# Designing a minibinder against a Halorhabdus response regulator

The surface covered by the binder is one face of a helix in a response regulator from Halorhabdus, together with neighbouring loops and the start of another helix. Hydrophobic side chains lie in its middle, with charged and polar groups around the edge.

Target sequence: MLADRTQGVDQPDPLVVLVVDDDPAVPDVAATYLEQRLDAVETIAETSPLTALDRVESDPSIDCLVSDYQMPEIDGLELHERVADRRPDLPFILFTATAMADLQRQVAGTGIVAFVQKDGSAETFDQLTAHVEQSAT

Starting binder, 77 residues: QEAFRRDFPLASERLRRLVERAEEADSPDEALEYLLEMFRFLEEVRRAPFSPEELRRFRREFAAEFRAFRELFRRRQ

Here is the predicted structure of the unmutated complex.
């Protein structure tokens, strides 16, 4: 099928967002919020950063990655480094309960496109939604 | 190692009531407010000094209630 038929199509191709957090409820809540706010989004949930990395390698349809920071095996900064090695242009958003003040130096100078604090407010979930939507454009 | 045993019966009831409120919500925005309450409660539990076994039990209870909640949003679309 022609890849460039988005104009005049009633249903745009969905934005595919990979959400990584070792607590399986977090990807599910984020997915529900994103799907409610955005018309054409699909979410993929992973609880293992290593499995998420494998999926990035095997699924080129992934448009954006949203990741927690504190996870077993490798943290979100190490995951970003490994994702960037494979797909340097894949937008990567940190979505974490860890405060920006505690991560600011480590995030500075990386290719991470956004940091959103996981505080449960509509404001920060709307910020996440905006960054995810902007990643598609 | 002392568990928050007093909180687990209340945790199940609290999650169930949030799903009930979301089912009764007049708008998607109101239902999302209850989703965010569930999220904040989940984060409280993660910060509490629960044992790994208690956290696994909470995850099972949360997953069951969250599936009901997620089906609610799918039906509205």
């Amino acid at each position: 099928m022609l890849a460039d038929r988005t104009q005049g199509v009633d249903q745009p191709d969905p934005l595919v967002v990979l959400v990584v957090d070792d607590d399986p409820a977090v990807p599910d809540v984020a997915a529900t919020y994103l799907e409610q706010r955005l018309d054409a989004v699909e979410t993929i949930a992973e609880t293992s950063p290593l499995t998420a990395l494998d999926r990035v390698e095997s699924d080129p349809s992934i448009d954006c990655l949203v990741s927690d920071y504190q996870m077993p095996e490798i943290d979100g900064l190490e995951l970003h480094e490994r994702v960037a090695d494979r797909r340097p242009d894949l937008p990567f958003i940190l979505f974490t309960a860890t405060a920006m003040a505690d991560l600011q130096r480590q995030v500075a100078g990386t290719g991470i496109v956004a940091f959103v604090q996981k505080d449960g407010s509509a404001e920060t979930f709307d910020q996440l939604t905006a960054h995810v939507e902007q990643s598609a454009t | 190692q002392e568990a928050f045993r007093r909180d687990f019966p209340l945790a199940s009831e609290r999650l169930r009531r949030l799903v009930e409120r979301a089912e009764e919500a007049d708008s998607p925005d109101e239902a999302l407010e209850y989703l965010l309450e569930m999220f904040r409660f989940l984060e409280e539990v993660r910060r509490a000094p629960f044992s790994p076994e208690e956290l696994r039990r909470f995850r099972r209870e949360f997953a069951a209630e969250f599936r009901a909640f997620r089906e609610l949003f799918r039906r509205r679309q």

The binder's third helix lies across the target's Val29, Tyr33 and Phe125, while its fourth follows the target's Asp28, Thr32, Glu35 and Gln36. All structures and outcomes here are predictions from a model, and none has been checked by experiment. Each mutant is made from, and compared with, the baseline, meaning the best design so far. Substitutions are always in the binder.

## The face beside Tyr33

The first mutant changes aspartate 29 to tyrosine and leucine 32 to tyrosine, both in the third helix. Asp29 forms a salt bridge with the target's Arg37, and Leu32 rests against the target's Tyr33, Gln36 and Arg37. The mutant scores far below the baseline, and no reliable binding arrangement emerges. Two large rings may crowd this end of the interface, but their effects cannot be separated.

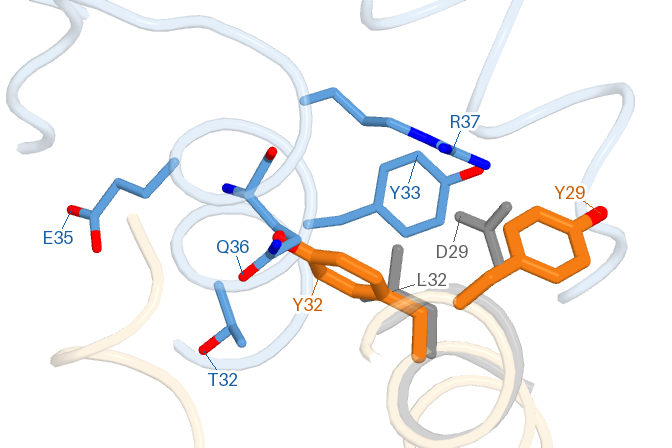
Tyrosines 29 and 32 are laid onto the earlier pose near the target's Tyr33, Gln36 and Arg37, with old side chains gray, new ones orange and target residues blue. Each close-up shows one of several predicted models, with close polar atoms joined by dashes; the text counts only contacts that most of the models share.

Leucine 32 to tyrosine is next paired with phenylalanine 39 to methionine. Phe39, also in the third helix, sits among the target's Val26, Val29, Lys118, Gly120 and Phe125. Predicted affinity falls steeply, and again the binder's placement is uncertain. Tyr32 is common to both mutants and is therefore suspect, although flexible methionine may also fill the hydrophobic patch less well than a ring.

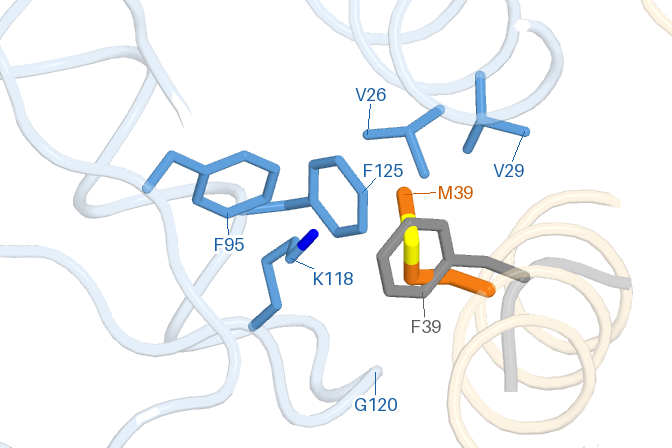
Phenylalanine 39 to methionine is shown with the target's Val26, Val29, Lys118 and Phe125.

## The polar edge from Asp23 to Gln36

Phenylalanine 66 to histidine alters a fourth-helix residue that lies against the target's Asp28 and Val29. The substitution is predicted to be beneficial and enters the baseline. His66 keeps both contacts and adds hydrogen bonds to the target's Thr32 and Asp28 backbone, while the binder's Phe62 now reaches Val29. A ring with polar nitrogens apparently suits this edge better than a purely hydrophobic one.

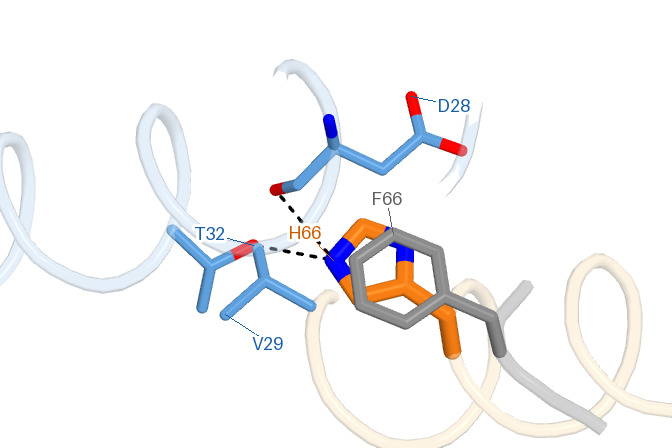
Phenylalanine 66 to histidine is shown beside the target's Asp28, Val29 and Thr32.

The next mutant combines aspartate 29 to glutamate with leucine 42 to histidine. Asp29 pairs with the target's Arg37, whereas Leu42, farther along the third helix, only grazes the target's Asp23 and Ala25. Predicted affinity rises, and both substitutions are kept. Glu29 has no lasting target contact, so the salt bridge seems dispensable. His42 rests on Ala25 and hydrogen-bonds to Asp23. That bond could explain the gain, but it does not persist in later models, and neither substitution is tested alone.

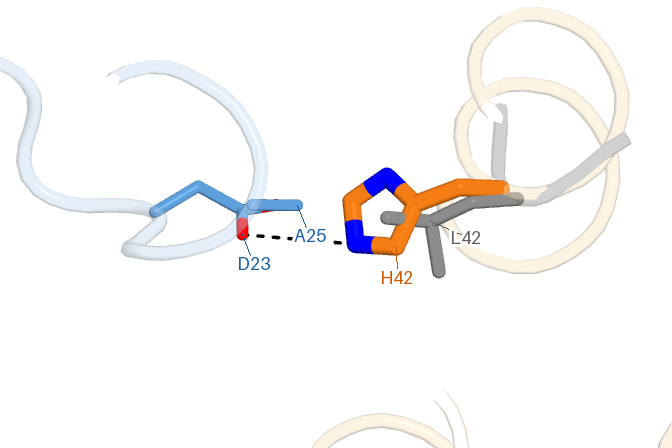
Leucine 42 to histidine is shown with the target's Asp23 and Ala25.

In the fourth helix, phenylalanine 69 to leucine accompanies phenylalanine 73 to leucine. Phe69 makes no regular target contact, while Phe73 lies on the target's Thr32 and Gln36. This mutant scores above the baseline and replaces it. Leu69 stays off the target, and Leu73 retains only Gln36. However, the binder's Arg70 now lies against the target's Thr32 and Glu35, and its Arg74 against Glu35. The smaller side chains may together let the helix settle closer.

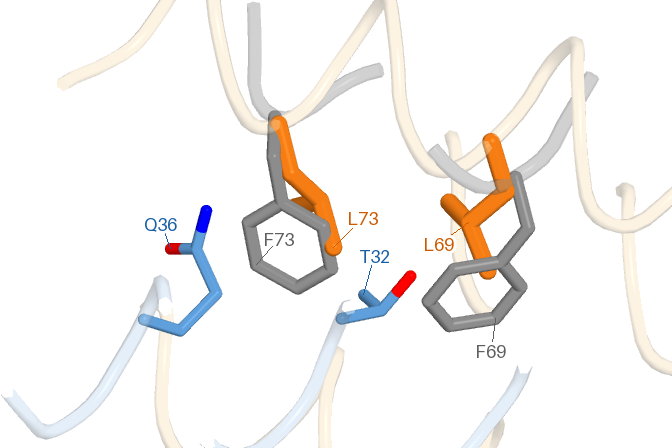
Leucines replacing phenylalanines 69 and 73 are shown with the target's Thr32 and Gln36.

Glutamate 43 to leucine is then combined with arginine 59 to tyrosine. Glu43, in the third helix, is near the like charge of the target's Asp23, and Arg59, in the fourth, has no stable partner on the target. The pair is predicted to be neutral and is not retained. Leu43 brushes the target's Lys118 to Gly120. Tyr59 covers the target's Pro24 and Ala25 and hydrogen-bonds to Asp28, and the binder's His42 leans on Asp23. The binder's Arg70 and Arg74 lose their close fit against Glu35, perhaps cancelling these gains.

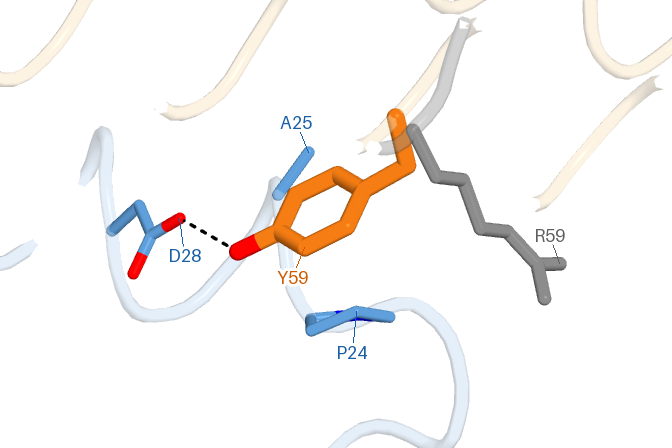
Arginine 59 to tyrosine is shown near the target's Pro24, Ala25 and Asp28.

## Around Thr32 and Glu35

Leucine 35 to tyrosine is made together with arginine 70 to glutamine. Leu35, in the third helix, contacts the target's Val29 and Thr32, while Arg70 touches Thr32 and forms a salt bridge with Glu35. Predicted affinity is much lower. Both new residues hydrogen-bond to Thr32, but the salt bridge is gone. The binder's Leu32 also leaves the target's Arg37, Phe62 leaves Val29, and His66 loses its bond to Asp28. Such scattered losses suggest that the larger ring displaces the helices, although the missing charge may matter too.

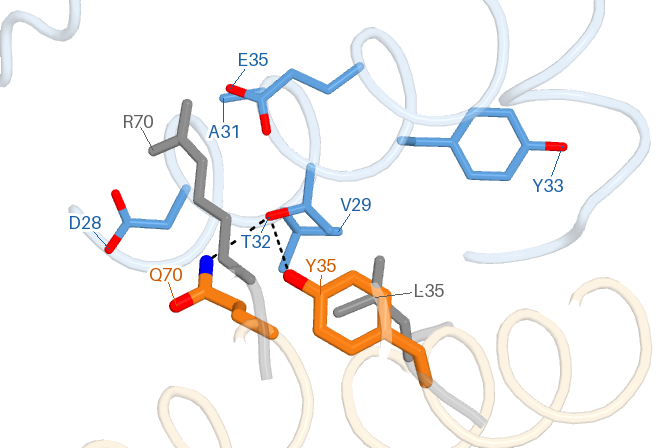
Tyrosine replacing leucine 35 and glutamine replacing arginine 70 are shown with the target's Val29, Thr32 and Glu35.

Another mutant pairs leucine 32 to phenylalanine, against the target's Tyr33, Gln36 and Arg37, with arginine 70 to lysine, against Thr32 and Glu35. It scores far below the baseline. Phe32 keeps the same neighbours and Lys70 keeps the salt bridge, but not arginine's close fit. The binder's Leu73 loses Gln36, and its Arg74 loses Glu35. Every mutant with an aromatic residue at position 32 has fared badly, which suggests limited room there, though each carries a second substitution.

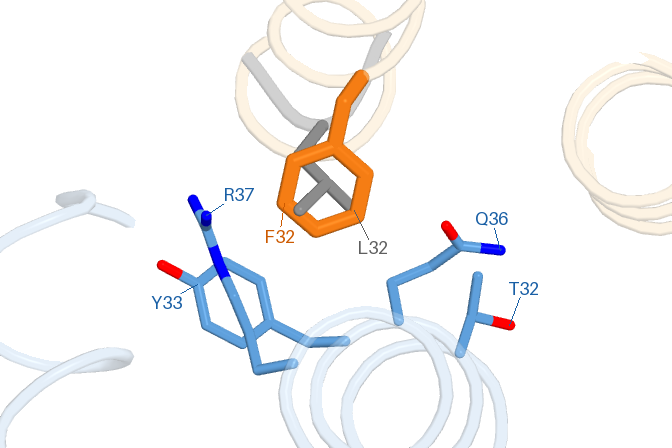
Leucine 32 to phenylalanine is shown beside the target's Tyr33, Gln36 and Arg37.

## The periphery and the Asp28 flank

Valine 19 to isoleucine and arginine 21 to aspartate affect the second helix, where neither residue engages the target. Predicted affinity is about the same, and the baseline stands. The new residues make no contacts either, so even a charge reversal appears to matter little here.

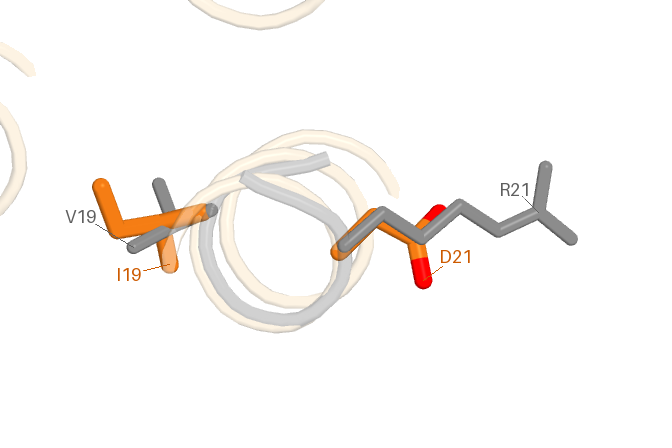
Isoleucine replacing valine 19 and aspartate replacing arginine 21 are shown, with no target residue near enough to draw.

The following mutant changes histidine 42 to tyrosine and histidine 66 to phenylalanine. His42 rests on the target's Ala25, while His66 hydrogen-bonds to Thr32 and the Asp28 backbone. The combination is predicted to be deleterious. Tyr42 keeps Ala25 and adds a hydrogen bond to Asp23. Phe66 touches Asp28, Val29 and Thr32 but cannot form histidine's bonds, and the binder's Arg70, Leu73 and Arg74 loosen against Glu35 and Gln36. Given the earlier gain from His66 alone, its removal is the likelier cause.

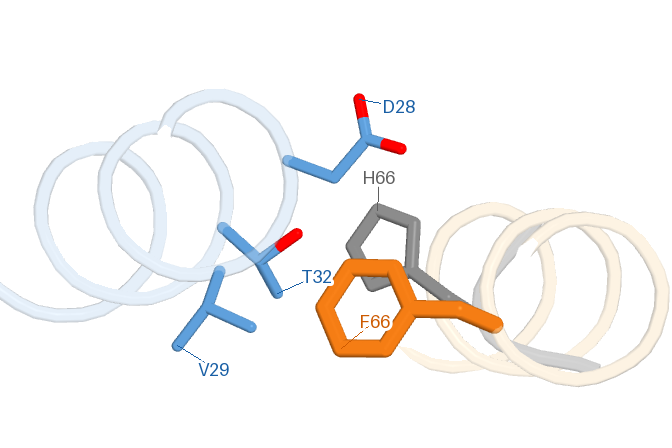
Histidine 66 to phenylalanine is shown with the target's Asp28, Val29 and Thr32.

Arginine 59 to tyrosine now appears alone, replacing a residue with no regular target contact. The mutant scores level with the baseline and is set aside. Tyr59 again covers the target's Pro24 and Ala25 and bonds to Asp28, while the binder's Arg74 fits less closely against Glu35. Extra contact at the periphery does not necessarily raise predicted affinity.

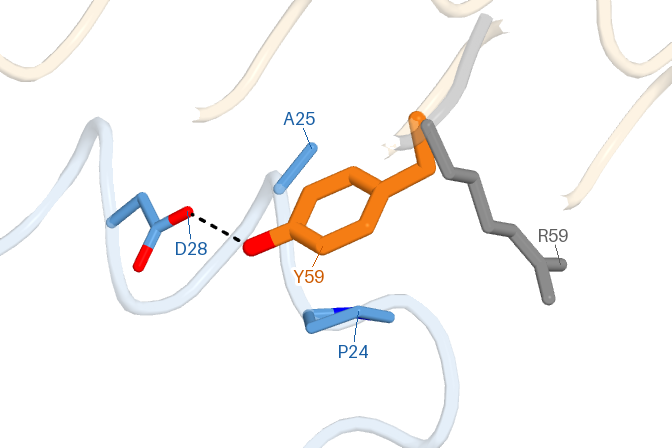
Tyrosine in place of arginine 59 is shown beside the target's Pro24, Ala25 and Asp28.

Leucine 73 to glutamine changes the residue lying on the target's Gln36. Predicted affinity falls. Gln73 makes only glancing contact, and the binder's Arg70 and Arg74 lose the close fit they gained when Leu73 arrived. A compact hydrophobic side chain probably seats this end of the helix better than a polar one.

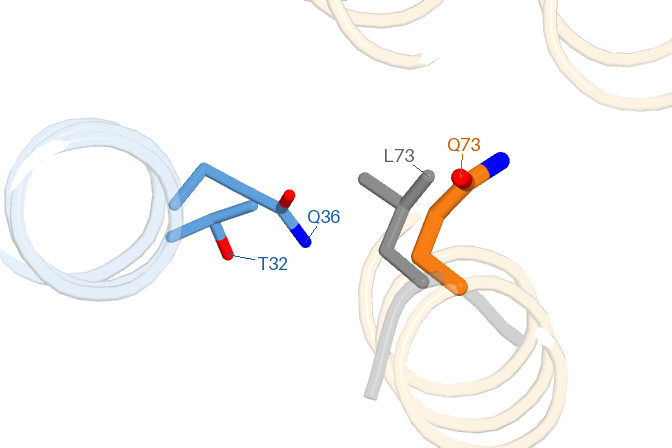
Leucine 73 to glutamine is shown near the target's Thr32 and Gln36.

Arginine 46 to alanine is combined with histidine 66 to phenylalanine. Arg46, in the third helix, forms a salt bridge with the target's Asp23, and His66 bonds to Asp28 and Thr32. The mutant scores below the baseline. Ala46 does not reach the target, and Phe66 again offers contact without hydrogen bonds. The binder's Arg70, Leu73 and Arg74 loosen just as they did with Phe66 before, so the decline need not come from the lost salt bridge.

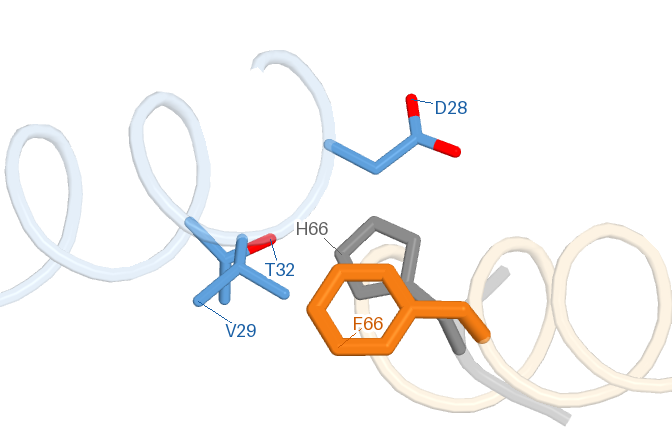
Phenylalanine in place of histidine 66 is shown against the target's Asp28, Val29 and Thr32.

Arginine 56 to glutamine removes a charge from a fourth-helix position with no persistent target contact. It is predicted to be neutral and is not adopted. Gln56 also stays clear of the target, which probably explains the indifference.

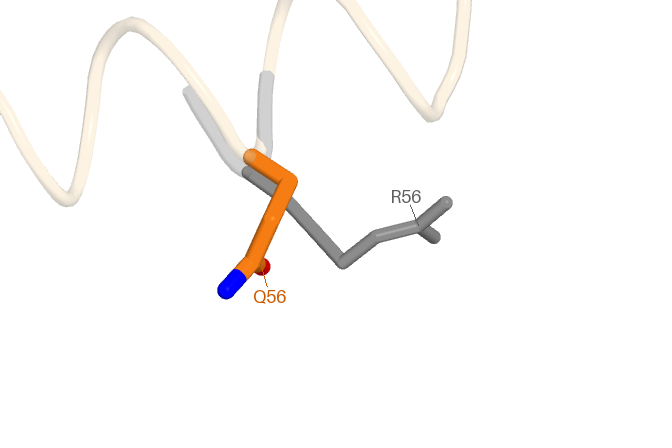
Arginine 56 to glutamine is shown, with the target too distant to draw.

## The Phe125 patch and its surroundings

Phenylalanine 39 to tyrosine is paired with arginine 74 to lysine. Phe39 occupies the patch between the target's Val26, Val29 and Phe125, and Arg74 forms a salt bridge with Glu35. Predicted affinity is essentially unchanged, so the baseline remains. Tyr39 keeps Val26, Val29 and Gly120 but loses Lys118 and Phe125. Lys74 keeps the salt bridge, although the binder's Arg70 fits less closely. Preserving the ring and the positive charge seems to be enough.

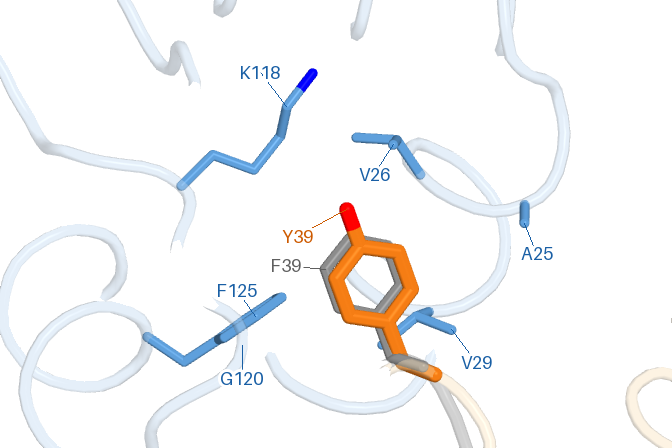
Phenylalanine 39 to tyrosine is shown among the target's Val26, Val29, Gly120 and Phe125.

Arginine 46 to glutamine and glutamine 77 to leucine affect opposite ends of the interface. Arg46 pairs with the target's Asp23, while the terminal Gln77 touches Gln36 and hydrogen-bonds to the Glu35 backbone. The mutant scores about the same as the baseline and is not kept. Gln46 loses contact, Leu77 only skims the target, and the binder's Phe39 gains Ala25. The lost polar interactions may be worth little because water competes for them at the edges.

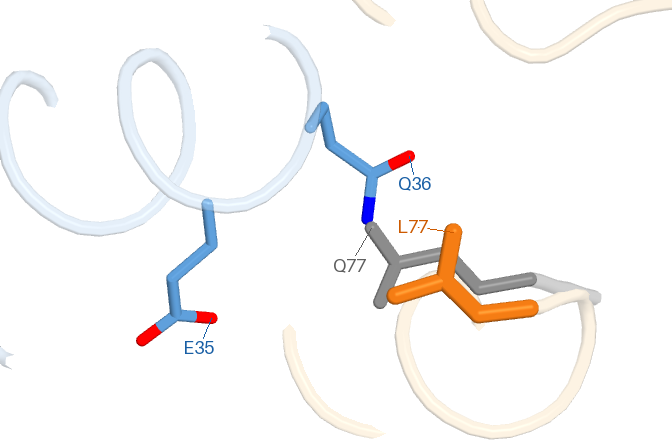
Glutamine 77 to leucine is shown with the target's Glu35 and Gln36.

Phenylalanine 39 to lysine, in the hydrophobic patch, comes with arginine 74 to glutamate, at the salt bridge to the target's Glu35. Predicted affinity falls sharply, and the model cannot place the binder reliably. In the earlier pose, Lys39 would bury a charge near the target's Lys118, and Glu74 would face another acid. Either could be responsible.

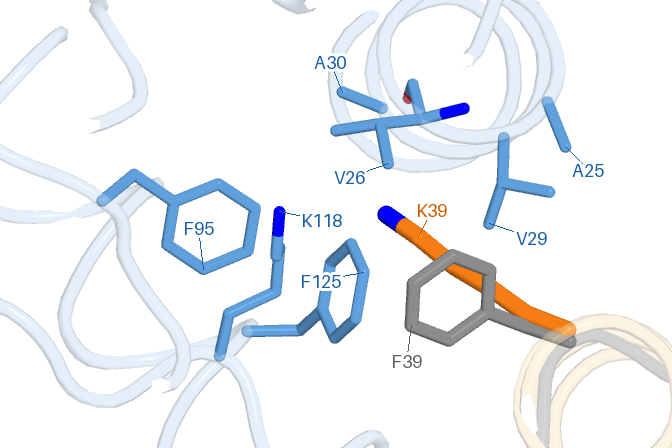
Phenylalanine 39 to lysine is laid onto the earlier pose near the target's Val26, Val29, Lys118 and Phe125.

Arginine 40 to asparagine is made alongside leucine 73 to histidine. Arg40, in the third helix, hydrogen-bonds to the backbone of the target's Gly120, and Leu73 rests on Gln36. The pair is predicted to be strongly deleterious. The shorter Asn40 touches Gly120 without the bond, and His73 loses the target. The binder's Phe39 leaves Lys118, His66 loses its Asp28 bond, and Arg70 loosens against Glu35. Both helices seem less well seated, but the blame cannot be divided.

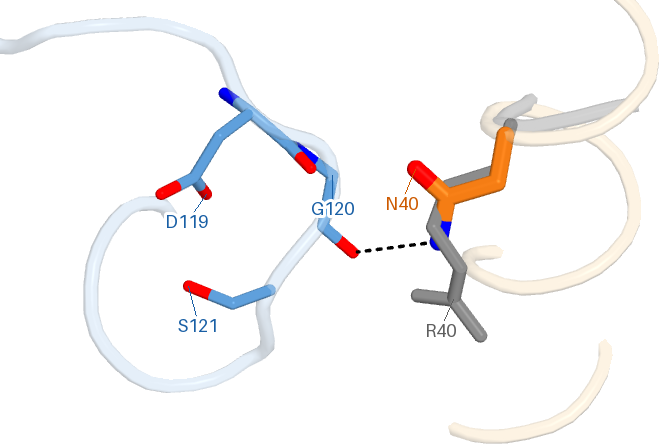
Arginine 40 to asparagine is shown beside the target's Asp119, Gly120 and Ser121.

Leucine 35 to phenylalanine is combined with leucine 36 to arginine. Leu35 contacts the target's Val29 and Thr32, and Leu36 lies among Tyr33, Ala122 and Phe125. This mutant scores far below the baseline. Phe35 keeps its neighbours. Arg36 adds Gly120 and a hydrogen bond to Tyr33, but brings its charge into a hydrophobic site near the target's Arg37. The binder's Leu32 loses Arg37, and its Arg70 loosens against Glu35. Repulsion, burial of charge and crowding are all plausible causes.

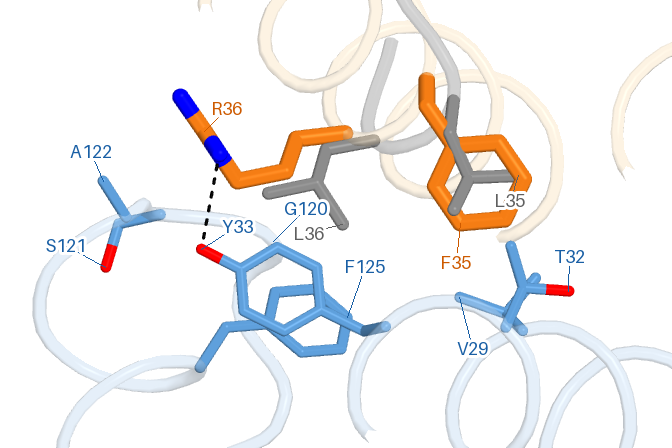
Phenylalanine replacing leucine 35 and arginine replacing leucine 36 are shown with the target's Val29, Tyr33, Ala122 and Phe125.

## The interface as a whole

The best design carries aspartate 29 to glutamate, leucine 42 to histidine, phenylalanine 66 to histidine, phenylalanine 69 to leucine and phenylalanine 73 to leucine. It scores far above the starting binder, and its interface is modelled with confidence.

Final sequence: QEAFRRDFPLASERLRRLVERAEEADSPEEALEYLLEMFRFHEEVRRAPFSPEELRRFRREFAAEHRALRELLRRRQ

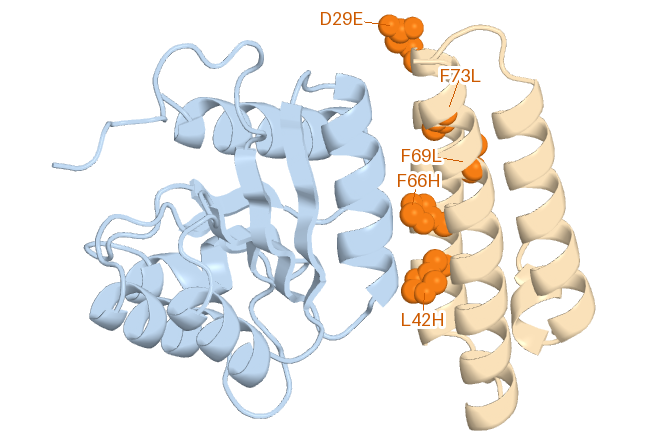
The final complex is shown with the target pale blue, the binder pale orange and side chains that differ from the start as orange spheres.

On the binder's third helix, the predictions favor leucines at 32, 35 and 36 and an aromatic ring at 39, covering the target's Val29, Tyr33 and Phe125. They also favor keeping Arg40, which reaches the target's Gly120 backbone. Mutants with rings at 32 or 35, or positive charges at 36 or 39, all score far lower, although each carries two substitutions.

On the fourth helix, the clearest predicted preferences are histidine at 66, bonding to the target's Asp28 and Thr32, and leucine rather than a polar residue at 73, against Gln36. Positive charges facing the target's Glu35 are also favored, with arginine at 70 and arginine or lysine at 74. The binder's peripheral positions 46, 56, 59 and 77 appear more permissive. Overall, the predictions favor a snug hydrophobic centre with well-placed polar partners beside it, and disfavor extra bulk or charge in that centre, even when it brings a new hydrogen bond.